Antibody mutations against a Rhodanobacteraceae integrase

Target integrase sequence: MTLRKPHSGKYLRPASEIALQSEQRLHKSLVRIGNDAAHYLRCFRTAHGRQLALNRVNAGIYVWTEAVWEHAPNRFQTMRKKRYTEHQPRIATLEANAARLYKGNPADYWCFPTLGDLDAFTDWYKAL

Starting antibody Fv, numbered sequentially along each chain: VH: EVQLQQSGPELVKPGASVKMSCKASGYTITGYSMHWVKQKPGQGLEWIGYIIPLTGDTKYNEKFKGKATLTSDKSSSTAYMELSSLTSEDSAVYYCARDSPFEYWGQGTLVTVSA VL: DIVMTQSPATLSVTPGDRVSLSCRASQSVGRFLHWYRQKSHESPRLLIKYATKLESGIPSRFSGSGSGSDFTLSINSVEPEDVGVYYCQNDYSVELTFGSGTKLEIK

Folding the sequences together gives this model.
């Protein structure tokens, strides 16, 4: 894990090992979207156009999705971190990189305990 | 190469406890859960529960609450299961397996409860 | 708990036969259904994940179909090494369950 050299004099936190592993798995399964220079997020879309964004720097598997909470399999019920209504503020990086997840749209935020949970969720999500 | 190596067979008396191990190699255990599965001789598979080594969080099949206790040691990459108050109904092969769907399984630990 | 019912309990076949093994869930599990084969004195081996996805290294004669509550594992030309017990398993809910198994034998 290598710290990215700052252009502004501030060091960016490196991506966590689990986030890098998550990113590799998502890249095999989904279509990469958004700007590679967005240090804190890696964004994807399904073949059907639904968006997903991975938080790169958290020590864990934290993922933004479109609002699908009510339809998600029961196994994911304890992995729901927060629901956002279309009016609630959220991280600004989503606007340019995964606009369907940004304010103006409802969105869900998840914490997956394991890479297996991420894989199971992704397989379900991409079929929607 | 991912491998799950389980401890050897156990011959134990009714009423005792036994603790078995599942040592993981070839991957980082904190990214995955470890599950345990029971199989009595000539019978099917029965899910016991899991542990998430990163957090210590566990989930148990209701049938095994109070019977099985799951723990782990991140530094040795080892998951453990302890079975308490053994009876003949606990005689079985016990498998560890990484995350569902279970791509990787240990070789099994035979527990024989005999008076 | 979601009960997984497998049929038939035993299936006796001749090499080269096309066979189908059934798994029925007591409630919908979507595509959260996996198939395993267990050979005598061995650990189970994953064959099919998420109802239809062939696991890496598993021969293409194996296939899975279905969704919701009714699932089928098919072997389009049985080989002698396919003898064993086949289990379905769901992970739709927090507690996982296995089916009772289908034993595949060669006549």
């Amino acid at each position: 894990m290598t710290l990215r050299k700052p252009h502004s004099g501030k060091y960016l936190r490196p991506a966590s090992e689990i986030a890098l592993q998550s990113e590799q798995r998502l890249h095999k399964s989904l279509v990469r979207i958004g700007n590679d220079a967005a240090h804190y997020l890696r964004c994807f879309r399904t073949a059907h156009g639904r968006q997903l964004a991975l938080n790169r720097v958290n020590a864990g598997i934290y993922v933004w999705t479109e609002a699908v909470w009510e339809h998600a399999p029961n196994r994911f019920q304890t992995m729901r971190k927060k629901r956002y209504t279309e009016h609630q503020p959220r991280i600004a990086t989503l606007e340019a990189n995964a606009a369907r997840l940004y304010k103006g749209n409802p969105a869900d935020y998840w914490c997956f305990p394991t890479l297996g949970d991420l894989d199971a969720f992704t397989d379900w999500y991409k079929a929607l | 190469e991912v491998q799950l190596q389980q401890s050897g067979p156990e011959l134990v008396k009714p009423g005792a406890s036994v603790k078995m191990s599942c040592k993981a190699s070839g991957y980082t255990i904190t990214g995955y859960s470890m599950h345990w599965v029971k199989q009595k001789p000539g019978q099917g598979l029965e899910w016991i529960g899991y542990i998430i080594p990163l957090t210590g969080d566990t989930k148990y099949n209701e049938k095994f609450k109070g019977k099985a206790t799951l723990t782990s040691d991140k530094s040795s990459s080892t998951a453990y299961m302890e079975l308490s108050s053994l009876t003949s109904e606990d005689s079985a092969v016990y498998y560890c397996a990484r995350d569902s769907p279970f791509e990787y399984w240990g070789q099994g630990t035979l527990v024989t409860v005999s008076a | 708990d979601i009960v997984m019912t497998q049929s038939p309990a035993t299936l006796s076949v001749t090499p080269g036969d096309r066979v189908s093994l059934s798994c029925r869930a007591s409630q919908s599990v979507g595509r959260f259904l996996h198939w395993y084969r267990q050979k005598s004195h061995e650990s189970p081996r994953l064959l099919i994940k998420y109802a239809t996805k062939l696991e890496s290294g598993i021969p293409s004669r194996f296939s899975g179909s279905g969704s919701g509550s009714d699932f089928t594992l098919s072997i389009n030309s049985v080989e002698p090494e396919d003898v064993g017990v086949y289990y379905c398993q769901n992970d739709y809910s927090v507690e996982l369950t296995f089916g009772s198994g289908t034993k595949l034998e060669i006549k």

All structures and binding outcomes here are computed rather than measured.

1. Heavy-chain G31, in CDR-H1, forms a backbone hydrogen bond with target L115. Does G31→S damage the interface? Prediction: No, it likely benefits binding. Serine keeps that bond, rests against L115 and hydrogen-bonds to target Q21, while heavy-chain D99 gains a bond to target T114. A small side chain probably improves the fit. The mutation is kept.

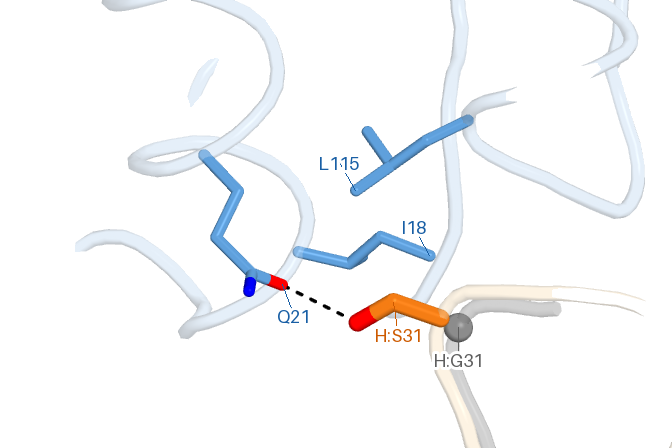
Heavy-chain G31→S beside target I18, Q21 and L115, with the old side chain gray, the new one orange and target residues blue. These views use one predicted model apiece and draw its polar contacts as dashes; only those that persist from model to model count as bonds in the text.

2. Heavy-chain I52, in CDR-H2, lies against target P113 and T114. Is binding up, down or flat after I52→T? Prediction: Flat. The smaller threonine only grazes both, suggesting that this contact contributes little. Isoleucine stays.

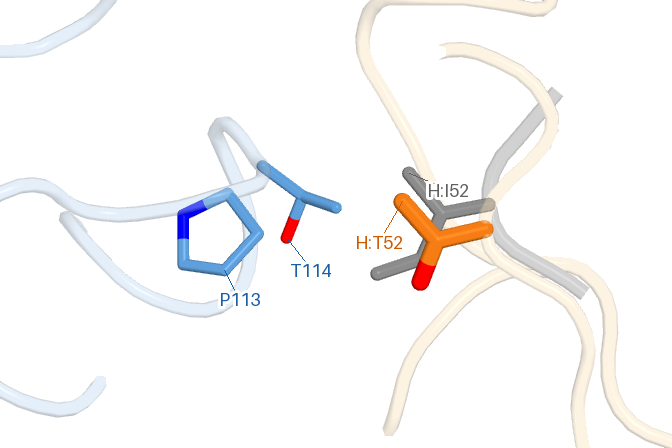
Heavy-chain I52→T beside target P113 and T114.

3. Heavy-chain D99, in CDR-H3, hydrogen-bonds to target T114 and the backbone of G116, which it also leans against. Does the D99→Y variant bind less or more avidly than the best design so far? Prediction: Far less avidly. No reliable binding arrangement emerges, so contacts cannot explain the drop; a bulky, neutral ring may be a poor substitute for a short acid. Aspartate stays.

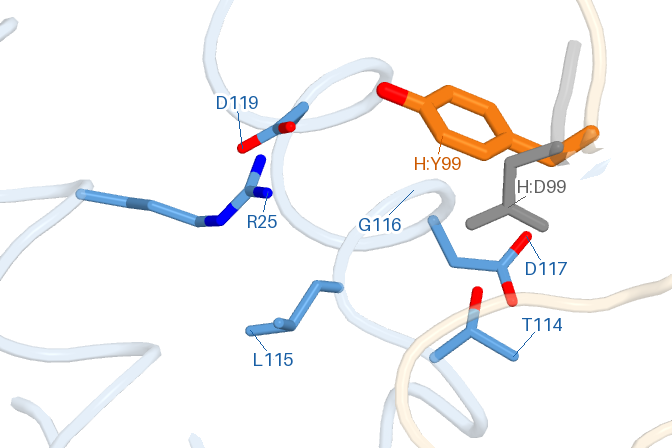
Heavy-chain D99→Y near target T114, G116 and D117.

4. Heavy-chain S31 hydrogen-bonds to target Q21 and meets L115 through both backbone and side chain. Would S31→A harm the interface? Prediction: No, binding likely holds. Alanine loses the Q21 bond but keeps both L115 contacts, so the hydroxyl seems dispensable. Serine stays.

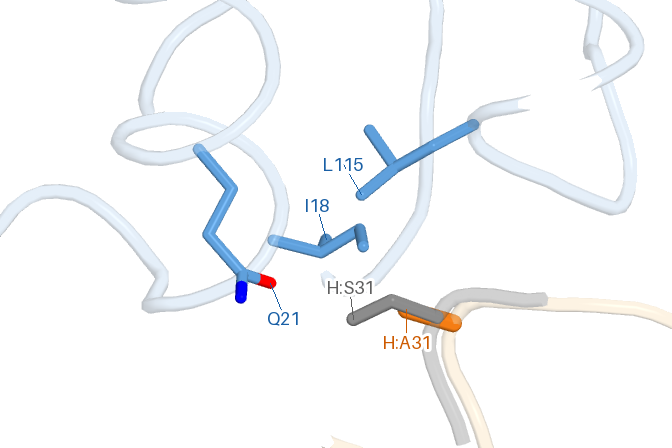
Heavy-chain S31→A beside target I18, Q21 and L115.

5. Light-chain S93, in CDR-L3, just brushes target N74 and R75. Up, down or flat: binding after S93→N? Prediction: Up. Asparagine hydrogen-bonds to N74, and its longer, polar side chain probably suits this neighbor. The mutation is carried forward.

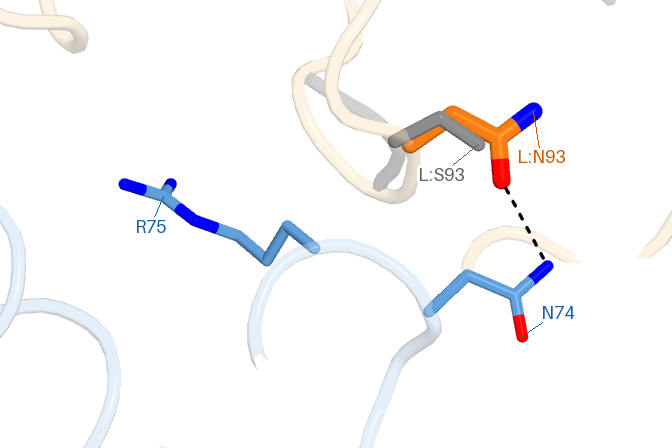
Light-chain S93→N beside target N74 and R75.

6. Heavy-chain S33, in CDR-H1, makes only faint contact with target T114. Is the S33→R variant a less or more avid binder than the best design so far? Prediction: More avid. Arginine lies along T114 and forms a salt bridge with target D117. That pairing apparently outweighs the nearby positive charge of target R75 and the loss of heavy-chain D99's contacts with target G116. The mutation is kept.

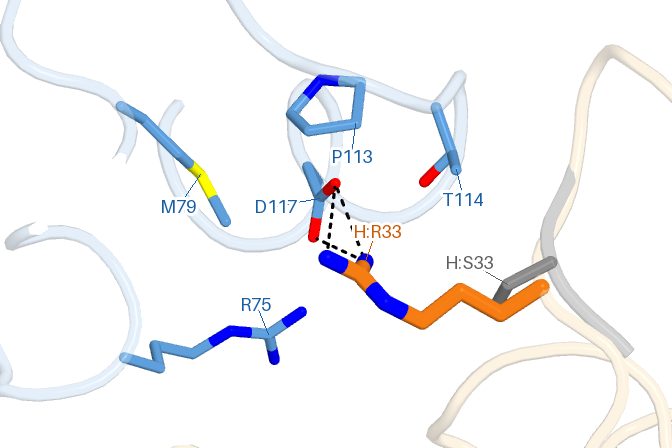
Heavy-chain S33→R near target R75, T114 and D117.

7. Heavy-chain Y32, in CDR-H1, hydrogen-bonds to target R25 and presses against L115. Does Y32→V damage the interface? Prediction: Yes, binding likely suffers greatly. Valine loses both contacts and merely skims target T114, presumably because it lacks tyrosine's reach and hydroxyl. Tyrosine stays.

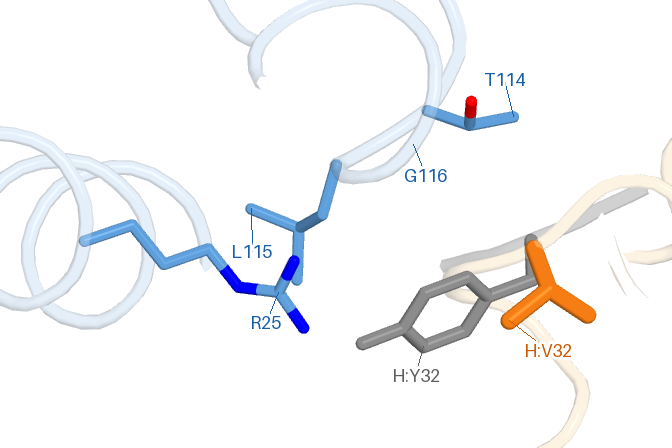
Heavy-chain Y32→V near target R25, T114 and L115.

8. Light-chain R31, in CDR-L1, forms a salt bridge with target D123 and hydrogen-bonds to its backbone. Is binding up, down or flat after R31→D? Prediction: Flat. Both interactions vanish, and two negative charges now sit close together. The contacts do not explain why this is tolerated. Arginine stays.

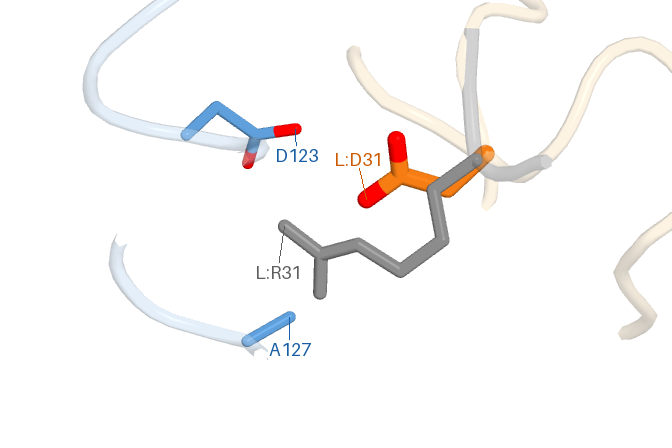
Light-chain R31→D beside target D123 and A127.

9. Heavy-chain R33 pairs with target D117, touches T114 and sits near R75. Does the R33→W variant bind less or more avidly than the best design so far? Prediction: Far less avidly. The modelled complex is too uncertain for contacts to be read. Tryptophan cannot form the salt bridge, and its rigid bulk may also fit badly. Arginine stays.

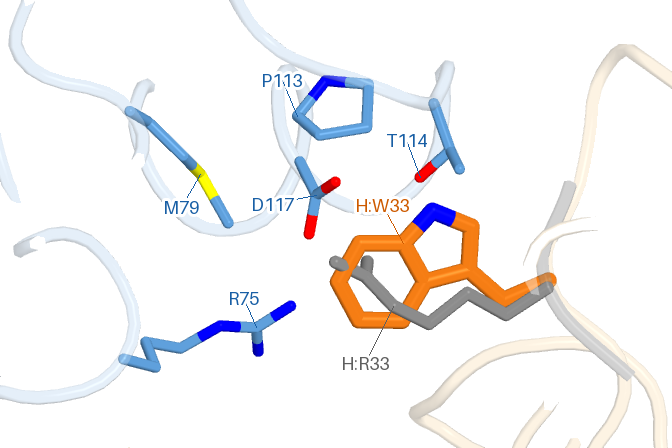
Heavy-chain R33→W, laid onto the earlier design's pose, near target R75, T114 and D117.

10. Heavy-chain D99 now has just its hydrogen bond to target T114. Would D99→T harm the interface? Prediction: Yes, binding likely suffers badly. Threonine gives up that bond and rests against target G116. Heavy-chain Y32 shifts its packing from target L115 to G116, and light-chain Y50 loses touch with target A120. Aspartate may help position the surrounding interface, and it stays.

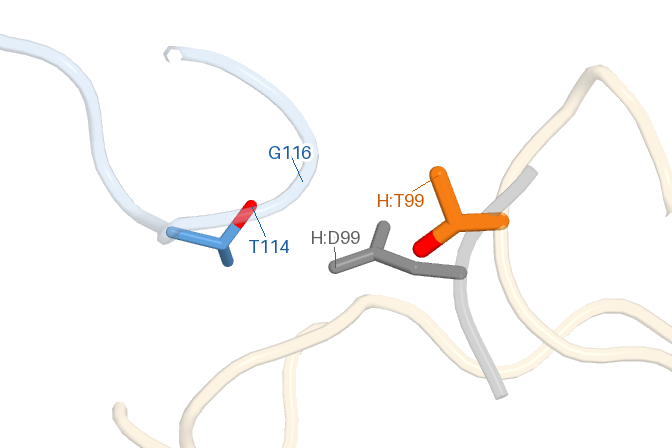
Heavy-chain D99→T beside target T114 and G116.

11. Light-chain Y92, in CDR-L3, lies against target P73 and N74 and forms backbone hydrogen bonds with N74 and R75. Up, down or flat: binding after Y92→N? Prediction: Flat. Only its backbone bond to R75 survives. Light-chain R31 also loses its bond to the target D123 backbone, and light-chain N93 its bond to N74. These losses leave the outcome unexplained, though the ring appears optional. Tyrosine stays.

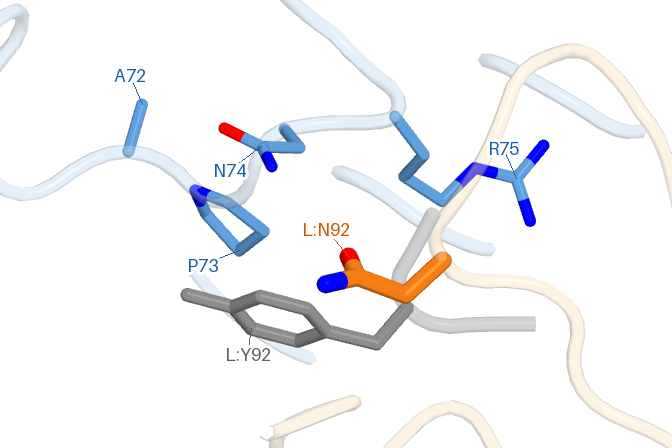
Light-chain Y92→N beside target P73, N74 and R75.

12. Heavy-chain D99 hydrogen-bonds to target T114. Is the D99→Q variant a less or more avid binder than the best design so far? Prediction: Less avid. Glutamine bonds to both T114 and target D117, and it and heavy-chain Y32 each touch target G116. Since extra contacts do not compensate, aspartate's negative charge or compact shape may be what counts. Aspartate stays.

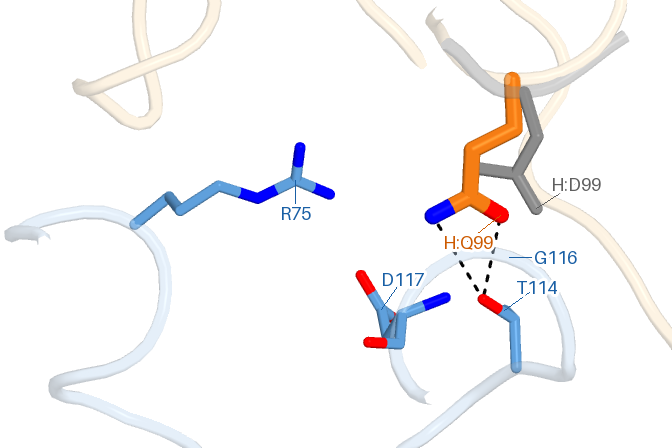
Heavy-chain D99→Q near target T114, G116 and D117.

13. Heavy-chain S31 at this point contacts only target L115, through packing and a backbone bond. Does S31→D damage the interface? Prediction: Yes, binding likely suffers. Aspartate keeps both contacts, touches target I18 and hydrogen-bonds to Q21, while heavy-chain Y32 meets target G116. The added contacts do not explain the decline, but a charge beside hydrophobic I18 and L115 may be costly. Serine stays.

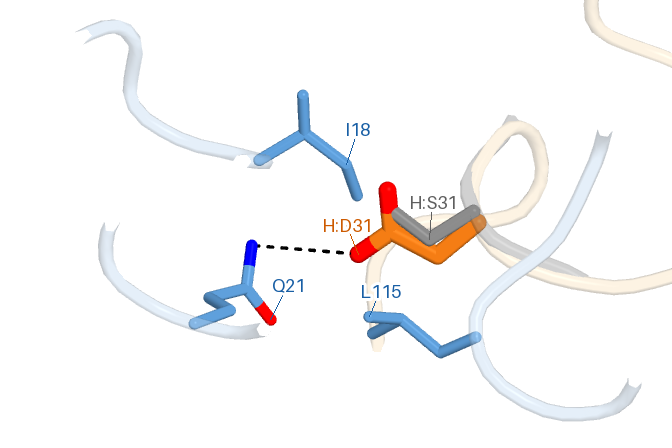
Heavy-chain S31→D beside target I18, Q21 and L115.

14. Heavy-chain R33 lies along target T114, near R75, and makes its salt bridge with D117. Is binding up, down or flat after R33→Y? Prediction: Sharply down. Tyrosine touches T114 and D117 and hydrogen-bonds to the latter, and heavy-chain D99 regains its bond to the target G116 backbone. A neutral hydrogen bond seemingly cannot replace the charge pairing. Arginine stays.

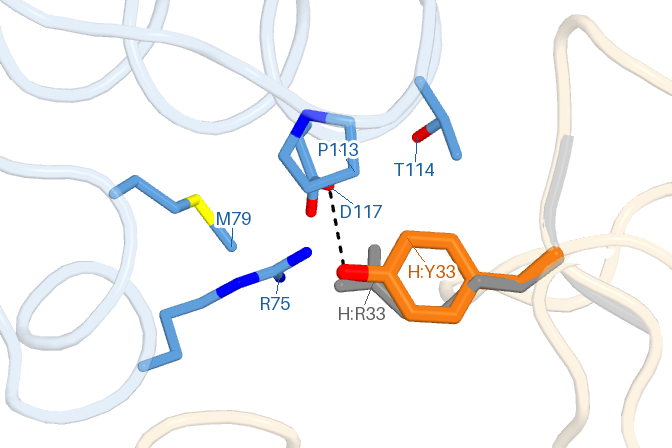
Heavy-chain R33→Y near target R75, T114 and D117.

15. Heavy-chain Y32 spans target R25 and L115. Does the Y32→S variant bind less or more avidly than the best design so far? Prediction: Less avidly. Serine loses both contacts and scarcely reaches target T114, while heavy-chain D99 loses its bond to T114. As with valine, the side chain is probably too short, even with a hydroxyl. Tyrosine stays.

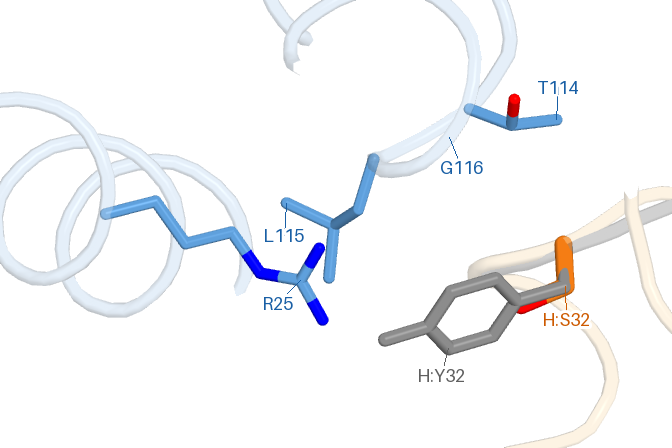
Heavy-chain Y32→S near target R25, T114 and L115.

16. Light-chain N93 hydrogen-bonds to target N74. Would N93→S harm the interface? Prediction: Yes, binding likely suffers. Serine loses the bond and only brushes target R75, although heavy-chain D99 regains contact with target G116. This reversal supports asparagine here, but the bond may not be the whole reason, since light-chain Y92→N lost it without penalty. Asparagine stays.

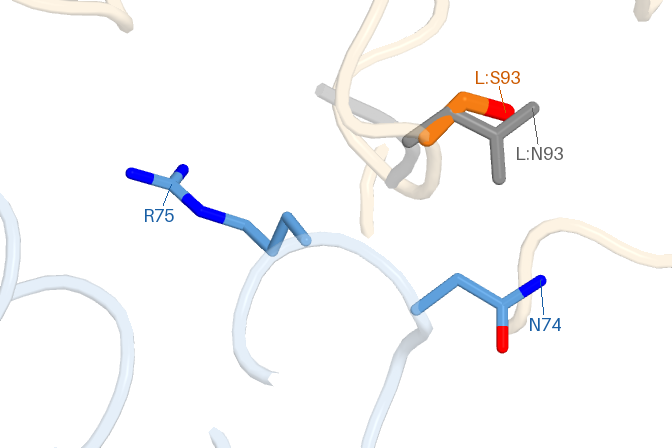
Light-chain N93→S beside target N74 and R75.

17. Light-chain Y92 rests against target P73 and N74, with backbone bonds to N74 and R75. Up, down or flat: binding after Y92→F? Prediction: Flat. Phenylalanine preserves all these contacts, so the hydroxyl appears unnecessary. Tyrosine stays.

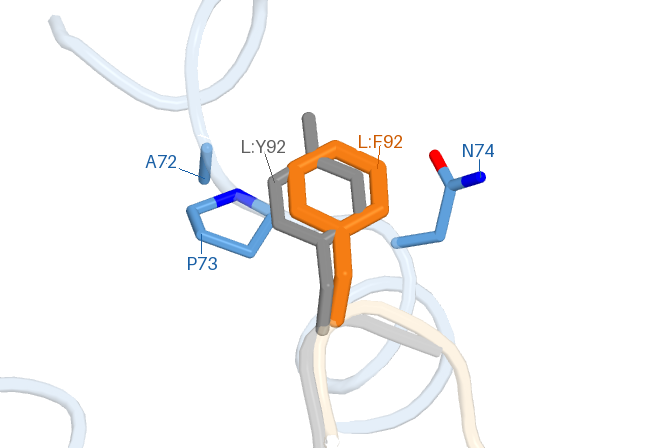
Light-chain Y92→F beside target A72, P73 and N74.

The best design overall combines heavy-chain G31→S/S33→R with light-chain S93→N. It is predicted to bind far better than the starting antibody, with a confidently modelled interface.

Final sequence: VH: EVQLQQSGPELVKPGASVKMSCKASGYTITSYRMHWVKQKPGQGLEWIGYIIPLTGDTKYNEKFKGKATLTSDKSSSTAYMELSSLTSEDSAVYYCARDSPFEYWGQGTLVTVSA VL: DIVMTQSPATLSVTPGDRVSLSCRASQSVGRFLHWYRQKSHESPRLLIKYATKLESGIPSRFSGSGSGSDFTLSINSVEPEDVGVYYCQNDYNVELTFGSGTKLEIK

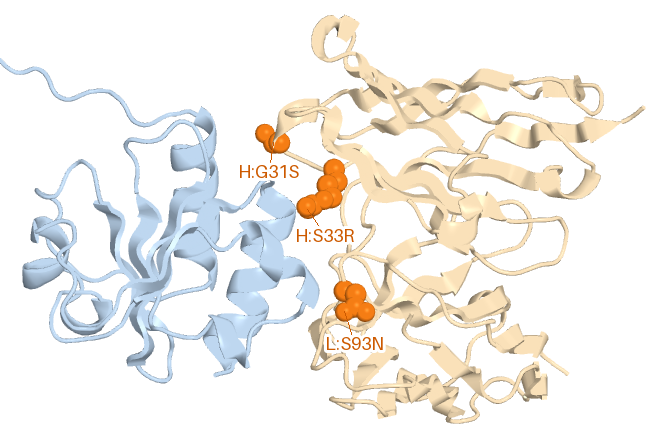
The whole final complex, with the target pale blue, the binder pale orange and side chains that differ from the start as orange spheres.

On the heavy chain, the predictions favor arginine at 33 to pair with target D117, tyrosine at 32 to reach target R25 and L115, and aspartate at 99 beside target T114. Position 31 suits a small, neutral serine or alanine against L115. On the light chain, they favor asparagine at 93 beside target N74.

The mutations tried at heavy-chain 52 and light-chain 31 and 92 leave predicted binding about level. Light-chain F32 and Y50 provide aromatic packing around target A120, and light-chain K53 and D91 pair with target D123 and R75 respectively, but their importance is untested.

The predictions argue against aspartate at heavy-chain 31, short side chains at 32, aromatic rings at 33 and neutral replacements at 99, even where a mutation adds contacts.